Side-chain changes in a minibinder against spermidine acetyltransferase

The target is spermidine acetyltransferase from Bacilli.

Target sequence: MPYNIEIKAVATDNFFECIKLEVAESQKSFVASNVFTIAQSYVDKSLIPYAICDENTVVGLAALEYNSVDKHWITRFMIGEKFQGKGYGRQAMQKLIELQAKHDDCERIRLSVVPENNGAITFYEKTGFAMTDEVIDGELVMELLLDKKIFA

Starting binder sequence: RRRVVPLADLDPEIRAAFLDALRELADEFRRGEFRGTPADRDFFRRFLEYVEERFGGDFEALLAELDRQ

Modelled complex:
């Protein structure tokens, strides 16, 4: 692992960096801005944003969601444009999966992706997510099944 | 629970930057320039309608109220 990735709550010492971080212009129609995601978290208490940090540098943002029916979701995931293509995404996703796997009731992790975002679909497949037959609000649902013995 | 930091705990200049960014995002939406998924766009439309109806479009008032909850 070439980076020291830490998943931190969005807090005073990383907030400004979180709101400034952007994806490439071409990607903006596929993922909400960090400002939107953080604003949503103040309105929707089931959605919790996290700073993806390499030591003192914010390289991305994620948001995790829990509901009593579908359980654990990665509802948002982005790596800032200047940090893409360097392996941050894969390491960050592995840390997020580890974080979710600590919950006793986490048998799977779900996310959704815009059908036209082939780059993200390929990325999620490489990290272990598989396409499901479900569609929610025009987005394709992918899931990662967990073997709790491996992560226990 | 690892929740987002309360707005009241942010430095005033960081909170102001966030609110300015949120206002700019709202302006982009009104101009038809909002970037995001269809679901995100629909959520943001409902969010803006709520802010207008309940707070006269004042994002600071909205977020301060939600922060108390």
């Amino acid at each position: 692992m070439p980076y020291n990735i830490e998943i931190k709550a969005v807090a005073t010492d990383n907030f400004f960096e979180c709101i400034k971080l952007e994806v490439a212009e071409s990607q903006k129609s596929f993922v909400a801005s960090n400002v939107f995601t953080i604003a949503q978290s103040y309105v929707d208490k089931s959605l919790i944003p996290y700073a993806i940090c390499d030591e003192n540098t914010v390289v991305g943002l994620a948001a995790l969601e829990y509901n009593s029916v579908d359980k654990h979701w990665i509802t948002r995931f982005m790596i800032g444009e200047k940090f893409q293509g360097k392996g941050y995404g894969r390491q960050a996703m592995q840390k997020l999966i580890e974080l979710q796997a600590k919950h006793d009731d986490c048998e799977r992790i779900r996310l959704s992706v815009v059908p036209e975002n082939n780059g993200a679909i390929t990325f999620y497949e490489k990290t272990g997510f598989a396409m499901t037959d479900e569609v929610i609000d025009g987005e394709l649902v992918m899931e990662l099944l967990l073997d709790k013995k491996i992560f226990a | 629970r690892r929740r987002v930091v309360p707005l009241a705990d942010l430095d005033p200049e960081i909170r102001a930057a966030f609110l300015d960014a949120l206002r700019e995002l709202a302006d982009e939406f009104r101009r038809g320039e909002f970037r995001g998924t269809p679901a995100d766009r629909d959520f943001f439309r409902r969010f803006l309608e709520y802010v207008e109806e309940r707070f006269g479009g004042d994002f600071e008032a909205l977020l301060a109220e939600l922060d108390r909850q």

All structures and effects on binding described here are computed predictions, not measurements.

(1) The binder with aspartate in place of Leu7 and alanine in place of Leu10 is predicted to fall far short of the starting design, which remains the running best. These loop leucines originally rest on the target's Tyr42 and Phe15, respectively. The variant has no reliable placement, perhaps because a carboxylate and a methyl group cover aromatic rings poorly.

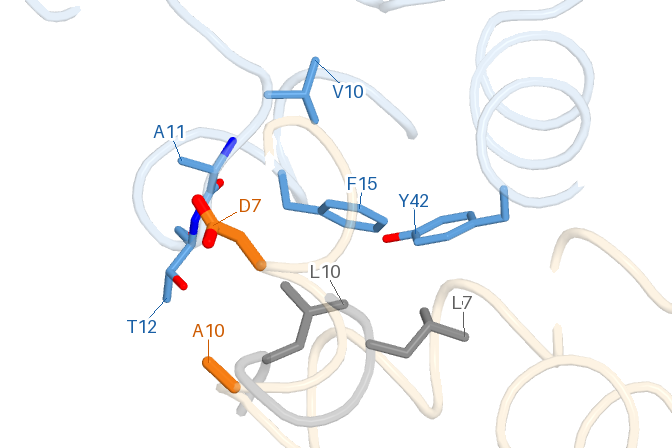
Aspartate in place of Leu7 and alanine in place of Leu10, overlaid on the earlier pose near target Tyr42 and Phe15, with old side chains gray, new ones orange and target residues blue. Each close-up shows one of several predicted models, with close polar atoms joined by dashes; the text follows the consensus of the predictions, so the two can differ.

(2) Against the target, tryptophan in place of Pro6 and isoleucine in place of Leu63 make for a much worse predicted binder. In the running best, Pro6 grazes the target's Tyr42, and Leu63 meets it from helix 3. The variant's binding mode is uncertain. Losing proline's rigidity may unsettle the loop, but the two effects cannot be separated.

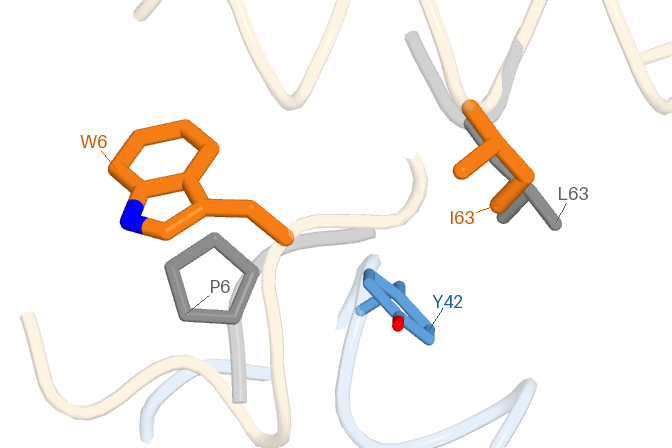
Tryptophan in place of Pro6 and isoleucine in place of Leu63, near target Tyr42.

(3) The interface after putting phenylalanine in place of Val4 and tyrosine in place of Asp40 is predicted to be far less stable. Val4 fits against the target's Val10, Tyr42 and Pro49, while Asp40 touches target Phe36 and forms a salt bridge with target Arg76. No dependable pose emerges, possibly because one ring crowds a small site and the other cannot replace the charge.

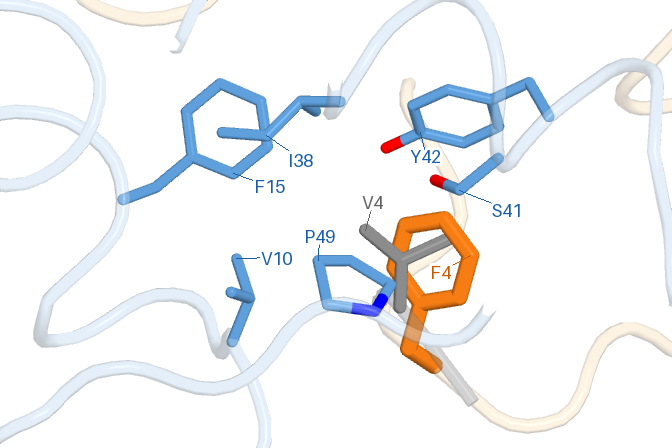
Phenylalanine in place of Val4, near target Val10, Tyr42 and Pro49.

(4) Affinity with leucine in place of Val5 and glutamate in place of Thr37 is predicted to stand far below that of the running best. Val5 lies against the target's Val10, Ala11 and Phe15, and Thr37 hydrogen-bonds to target Glu139. The variant cannot be placed confidently. Leucine may be too long here, and the new glutamate could repel Glu139.

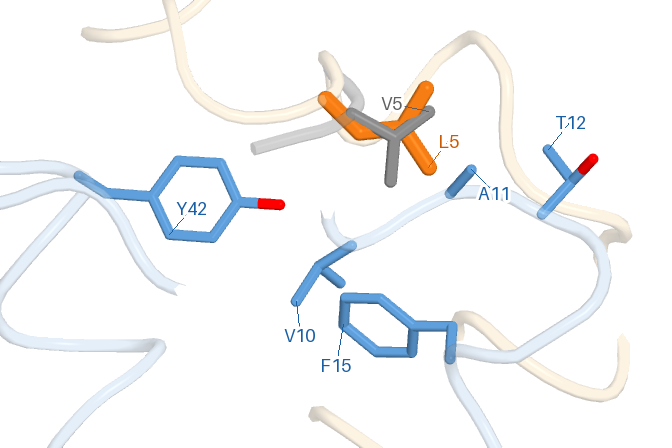
Leucine in place of Val5, near target Val10, Ala11 and Phe15.

(5) Two changes are made to helix 1: valine in place of Ile14 and glutamate in place of Leu25. The predicted outcome is an improvement, and both are carried forward. Valine keeps the contacts with target Phe15 and Phe16. Glutamate trades packing on target Phe36 for a hydrogen bond to target Ser33, suggesting that this spot suits a polar group. Elsewhere, the binder's Leu10 reaches target Thr12, while its Gly36 loses a backbone hydrogen bond to target Lys28.

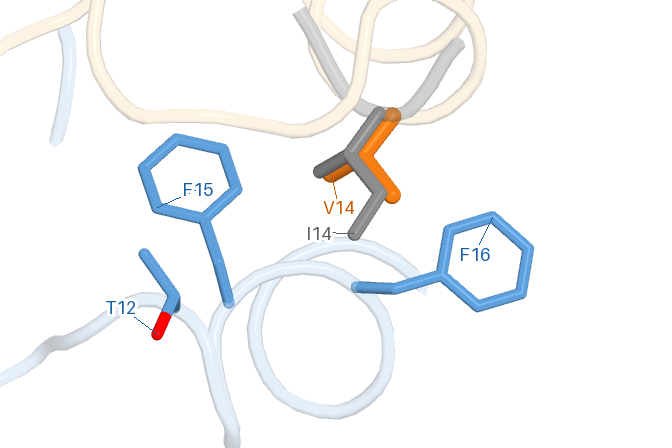
Valine in place of Ile14, beside target Thr12, Phe15 and Phe16.

(6) The binder with threonine in place of Val14 and alanine in place of Glu25 is expected to underperform the running best. Threonine still meets the target's Phe15 and Phe16, though its hydroxyl probably suits them less well. Alanine gives up the bond to target Ser33, and the binder's Leu22, Phe47 and Leu63 each lose a contact.

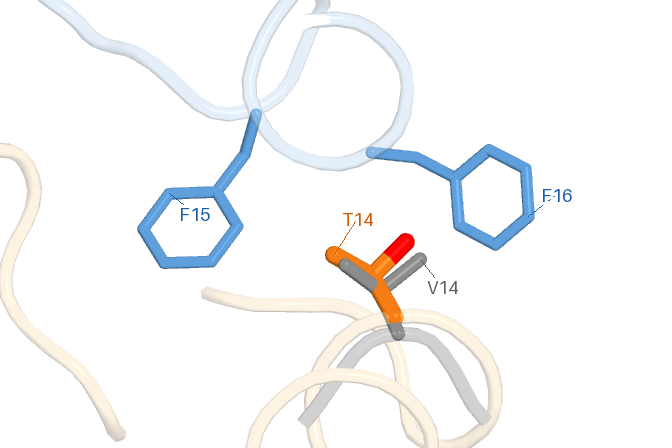
Threonine in place of Val14, beside target Phe15 and Phe16.

(7) Against the target, tryptophan in place of Leu7 and leucine in place of Phe44 make for a far worse binder in the prediction. The new residues retain their respective target partners, Tyr42 and Phe36. However, the binder's Val14, Phe18 and Phe34 lose contact with target Phe16, Tyr42 and Phe36, respectively, so the altered sizes may disturb the surrounding fit.

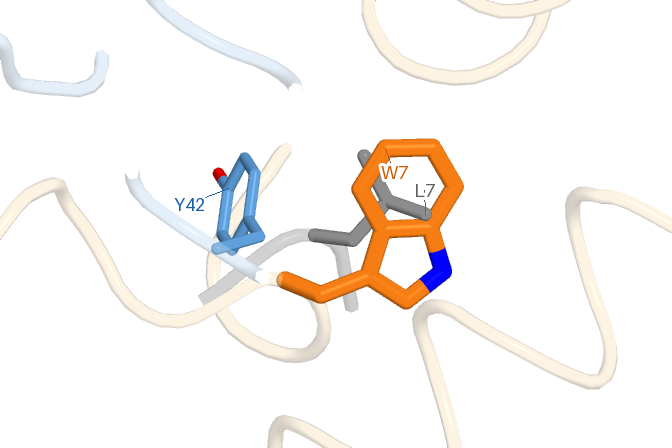
Tryptophan in place of Leu7, beside target Tyr42.

(8) With aspartate in place of Val5 and alanine in place of Glu25, the modelled interface is much less stable, and its arrangement is uncertain. Alanine again cannot bond to target Ser33. Aspartate brings charge to where valine lay against target Val10 and Phe15, which may explain why the decline exceeds that of variant 6.

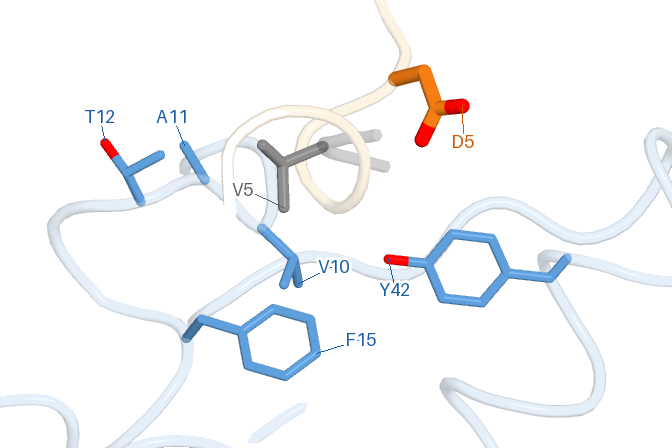
Aspartate in place of Val5, overlaid on the earlier pose near target Val10 and Phe15.

(9) Predicted affinity with alanine in place of Val5 and aspartate in place of Phe18 stands far below that of the running best. Phe18, in helix 1, spans the target's Phe15, Ile19, Val35, Ile38, Ala39 and Tyr42. No convincing complex results, plausibly because aspartate puts charge into this hydrophobic patch while alanine offers the loop's site less surface.

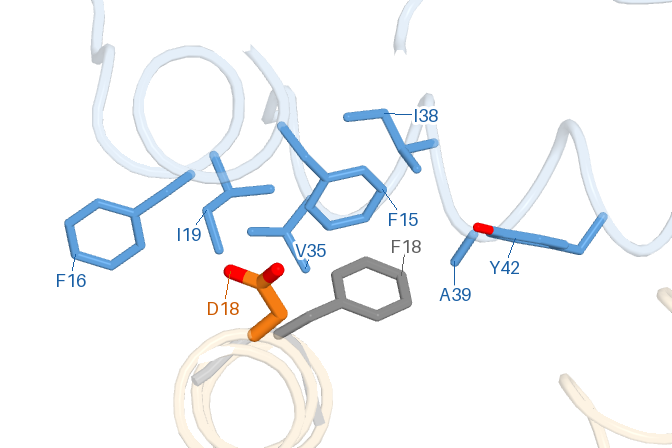
Aspartate in place of Phe18, overlaid on the earlier pose among target Phe15, Ile19, Val35, Ile38 and Tyr42.

(10) The binder receives valine in place of both Leu10 and Phe18. The computed outcome is a steep decline, again without a trustworthy pose. Both positions stay nonpolar, so hydrophobicity alone seems insufficient. The shorter side chains may fail to reach target Phe15, which both originals touch, or to fill the patch around it.

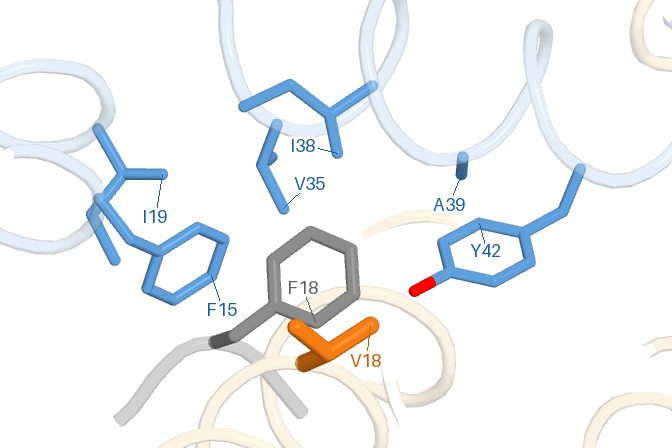
Valine in place of Phe18, near target Phe15, Ile19, Val35, Ile38 and Tyr42.

(11) The binder with glutamine in place of Pro6 and alanine in place of Leu22 is predicted to underperform the running best by a wide margin. Pro6 only skims target Tyr42, whereas Leu22 covers target Val35 and Ala39. The variant's position is unresolved, but a gap left by the missing leucine is a reasonable suspect.

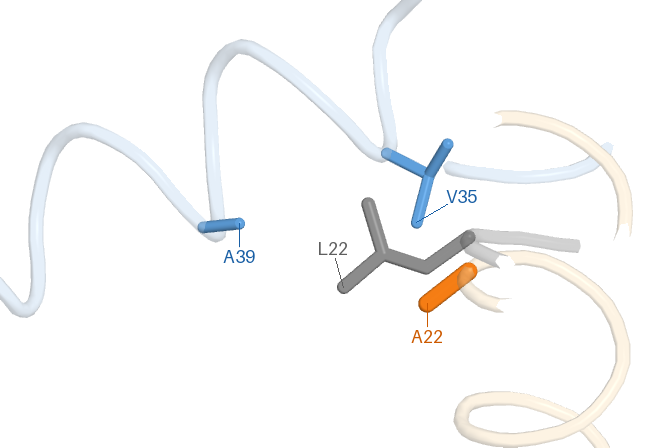
Alanine in place of Leu22, near target Val35 and Ala39.

(12) Against the target, isoleucine in place of Leu7 and phenylalanine in place of Leu63 make for a better predicted binder, which becomes the running best. Both residues stay on target Tyr42, and the phenylalanine also reaches target Ala39. The binder's Leu66 joins them on Tyr42, although its Val5 loses packing against target Val10. Fuller enclosure of the tyrosine may account for the gain.

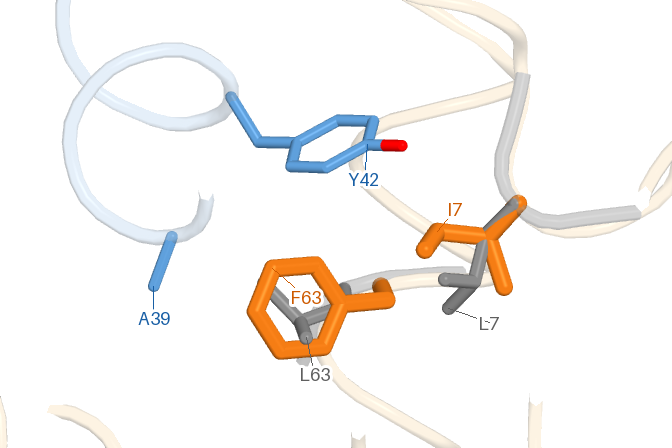
Isoleucine in place of Leu7 and phenylalanine in place of Leu63, with target Ala39 and Tyr42.

(13) The interface with serine in place of Ile7 and tyrosine in place of Asp9 is expected to be far less stable. Serine scarcely reaches target Tyr42, and tyrosine finds no lasting partner where aspartate brushed target Thr12. The binder's Val5 loses its backbone bond to target Val10 and its contact with target Phe15, while its Phe18 leaves target Ile19. Ile7 may therefore help seat the whole loop.

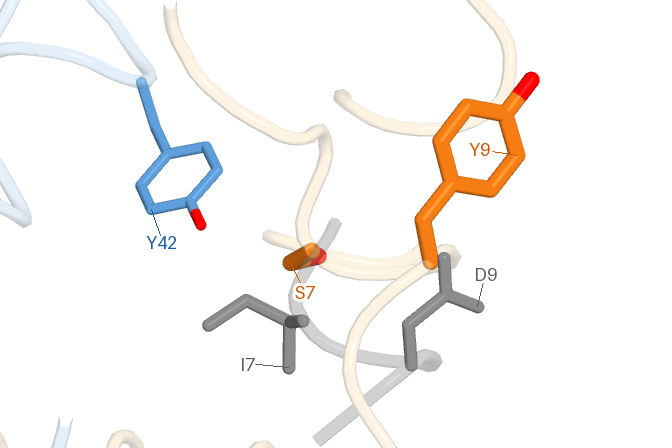
Serine in place of Ile7 and tyrosine in place of Asp9, with target Tyr42.

(14) Affinity with proline in place of Val5 and alanine in place of Leu62 is predicted to exceed that of the running best, and both changes are kept. Proline lacks an amide hydrogen and forfeits the backbone bond to target Val10. It nevertheless keeps the bond to target Tyr42 and adds packing on target Val10 and Thr12 to that on Ala11 and Phe15. Its compact ring may also stiffen the loop. Neither residue at binder position 62 touches the target steadily, although an indirect effect remains possible.

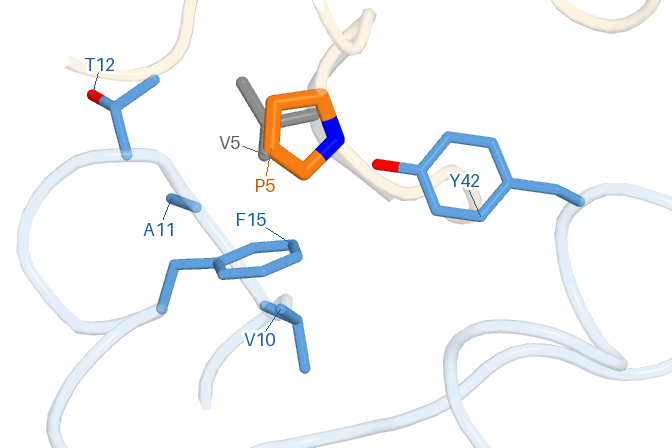
Proline in place of Val5, against target Val10, Ala11, Thr12, Phe15 and Tyr42.

(15) The next changes are threonine in place of Pro6 and glutamate in place of Gln69. Predicted binding is essentially unchanged, and neither is adopted. Before and after, these positions only graze target Tyr42 and Lys45, respectively, so the new carboxylate forms no salt bridge. Proline itself appears dispensable at position 6, which suggests that variants 2 and 11 suffered from their particular replacements or accompanying changes.

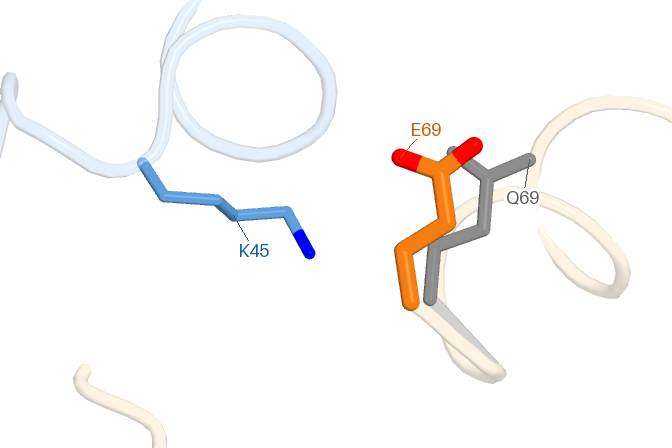
Glutamate in place of Gln69, near target Lys45.

(16) The binder with aspartate in place of Glu25 and isoleucine in place of Phe63 is predicted to roughly match the running best, which is retained. Aspartate preserves the hydrogen bond to target Ser33. Isoleucine keeps target Tyr42 but loses target Ala39, and the binder's Leu66 leaves Tyr42 as its Asp67 gains a backbone hydrogen bond with target Lys45. Tolerance of isoleucine here casts suspicion on the tryptophan in variant 2, though the backgrounds differ.

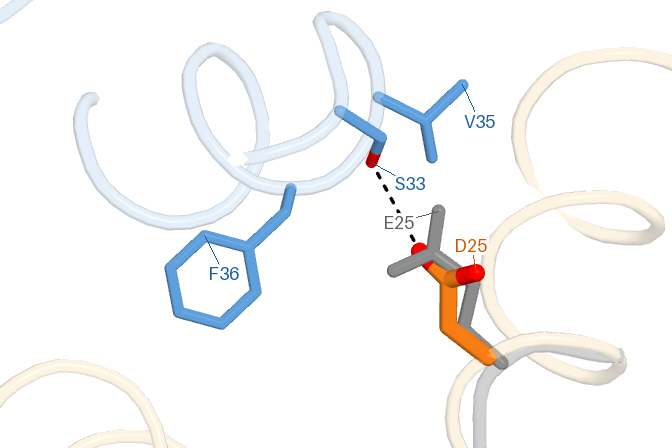
Aspartate in place of Glu25, near target Ser33, Val35 and Phe36.

(17) Against the target, lysine in place of Glu25 and valine in place of Phe43 make for a worse modelled binder. Lysine approaches target Ser33 without bonding to it. Valine, in helix 2, retains target Phe36 and Gln40 but loses target Val43. The binder's Phe34 and Leu66 also shed contacts, and new ones at its Arg35 and Thr37 apparently do not compensate.

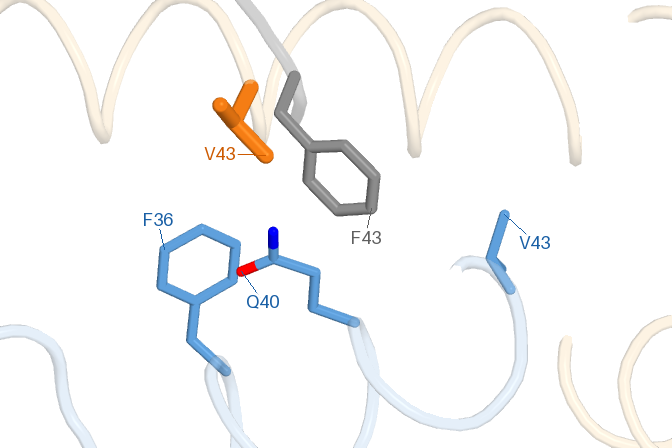
Valine in place of Phe43, near target Phe36, Gln40 and Val43.

(18) With glycine in place of Ala21 and isoleucine in place of Phe43, the predicted interface is about as stable as before, and neither change is kept. Glycine all but loses contact with target Val35. Isoleucine holds target Phe36 and Gln40 but not Val43, just as valine did. The decline in variant 17 may thus owe more to its lysine, though no variant isolates it.

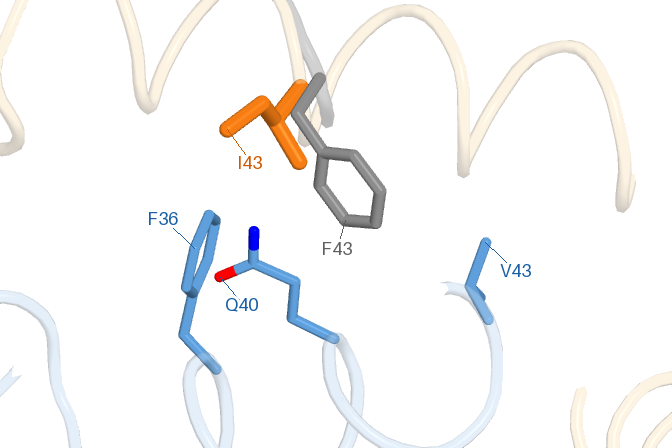
Isoleucine in place of Phe43, near target Phe36, Gln40 and Val43.

The overall best is variant 14, whose interface is confidently modelled and whose predicted binding far exceeds that of the starting design. It carries Pro5, Ile7, Val14, Glu25, Ala62 and Phe63.

Final binder sequence: RRRVPPIADLDPEVRAAFLDALREEADEFRRGEFRGTPADRDFFRRFLEYVEERFGGDFEAAFAELDRQ

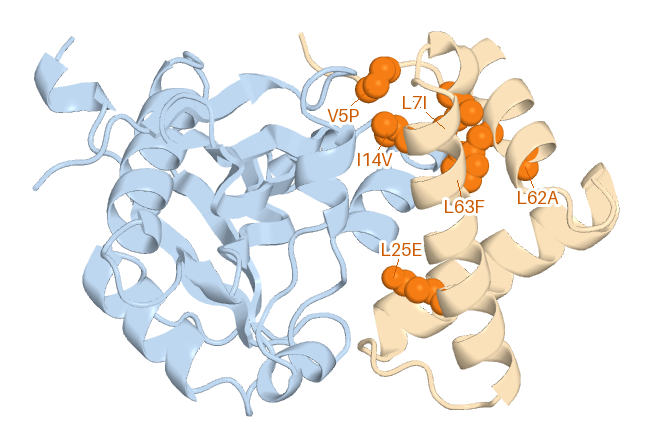
The final complex, with the target pale blue, the binder pale orange and side chains that differ from the start as orange spheres.

For this target, the predictions favor close nonpolar packing around its Phe15, Val35, Phe36 and Tyr42, although paired changes leave individual contributions uncertain. On the binder, they favor a large aromatic residue at position 18, leucine at 10 and 22, and valine at 14. The first loop does best with compact Val4 and Pro5 and a medium aliphatic residue at 7, which shares target Tyr42 with phenylalanine or isoleucine at 63. An acidic residue at 25 is preferred for bonding to target Ser33. The best design also retains Phe44 against target Phe36 and Asp40 opposite target Arg76, while binder positions 21, 43 and 69 tolerate some variation. The predictions argue against charge at binder positions 5, 7 and 18, bulky rings at 4 and 7, shorter side chains at 10, 18 and 22, and alanine or lysine at 25.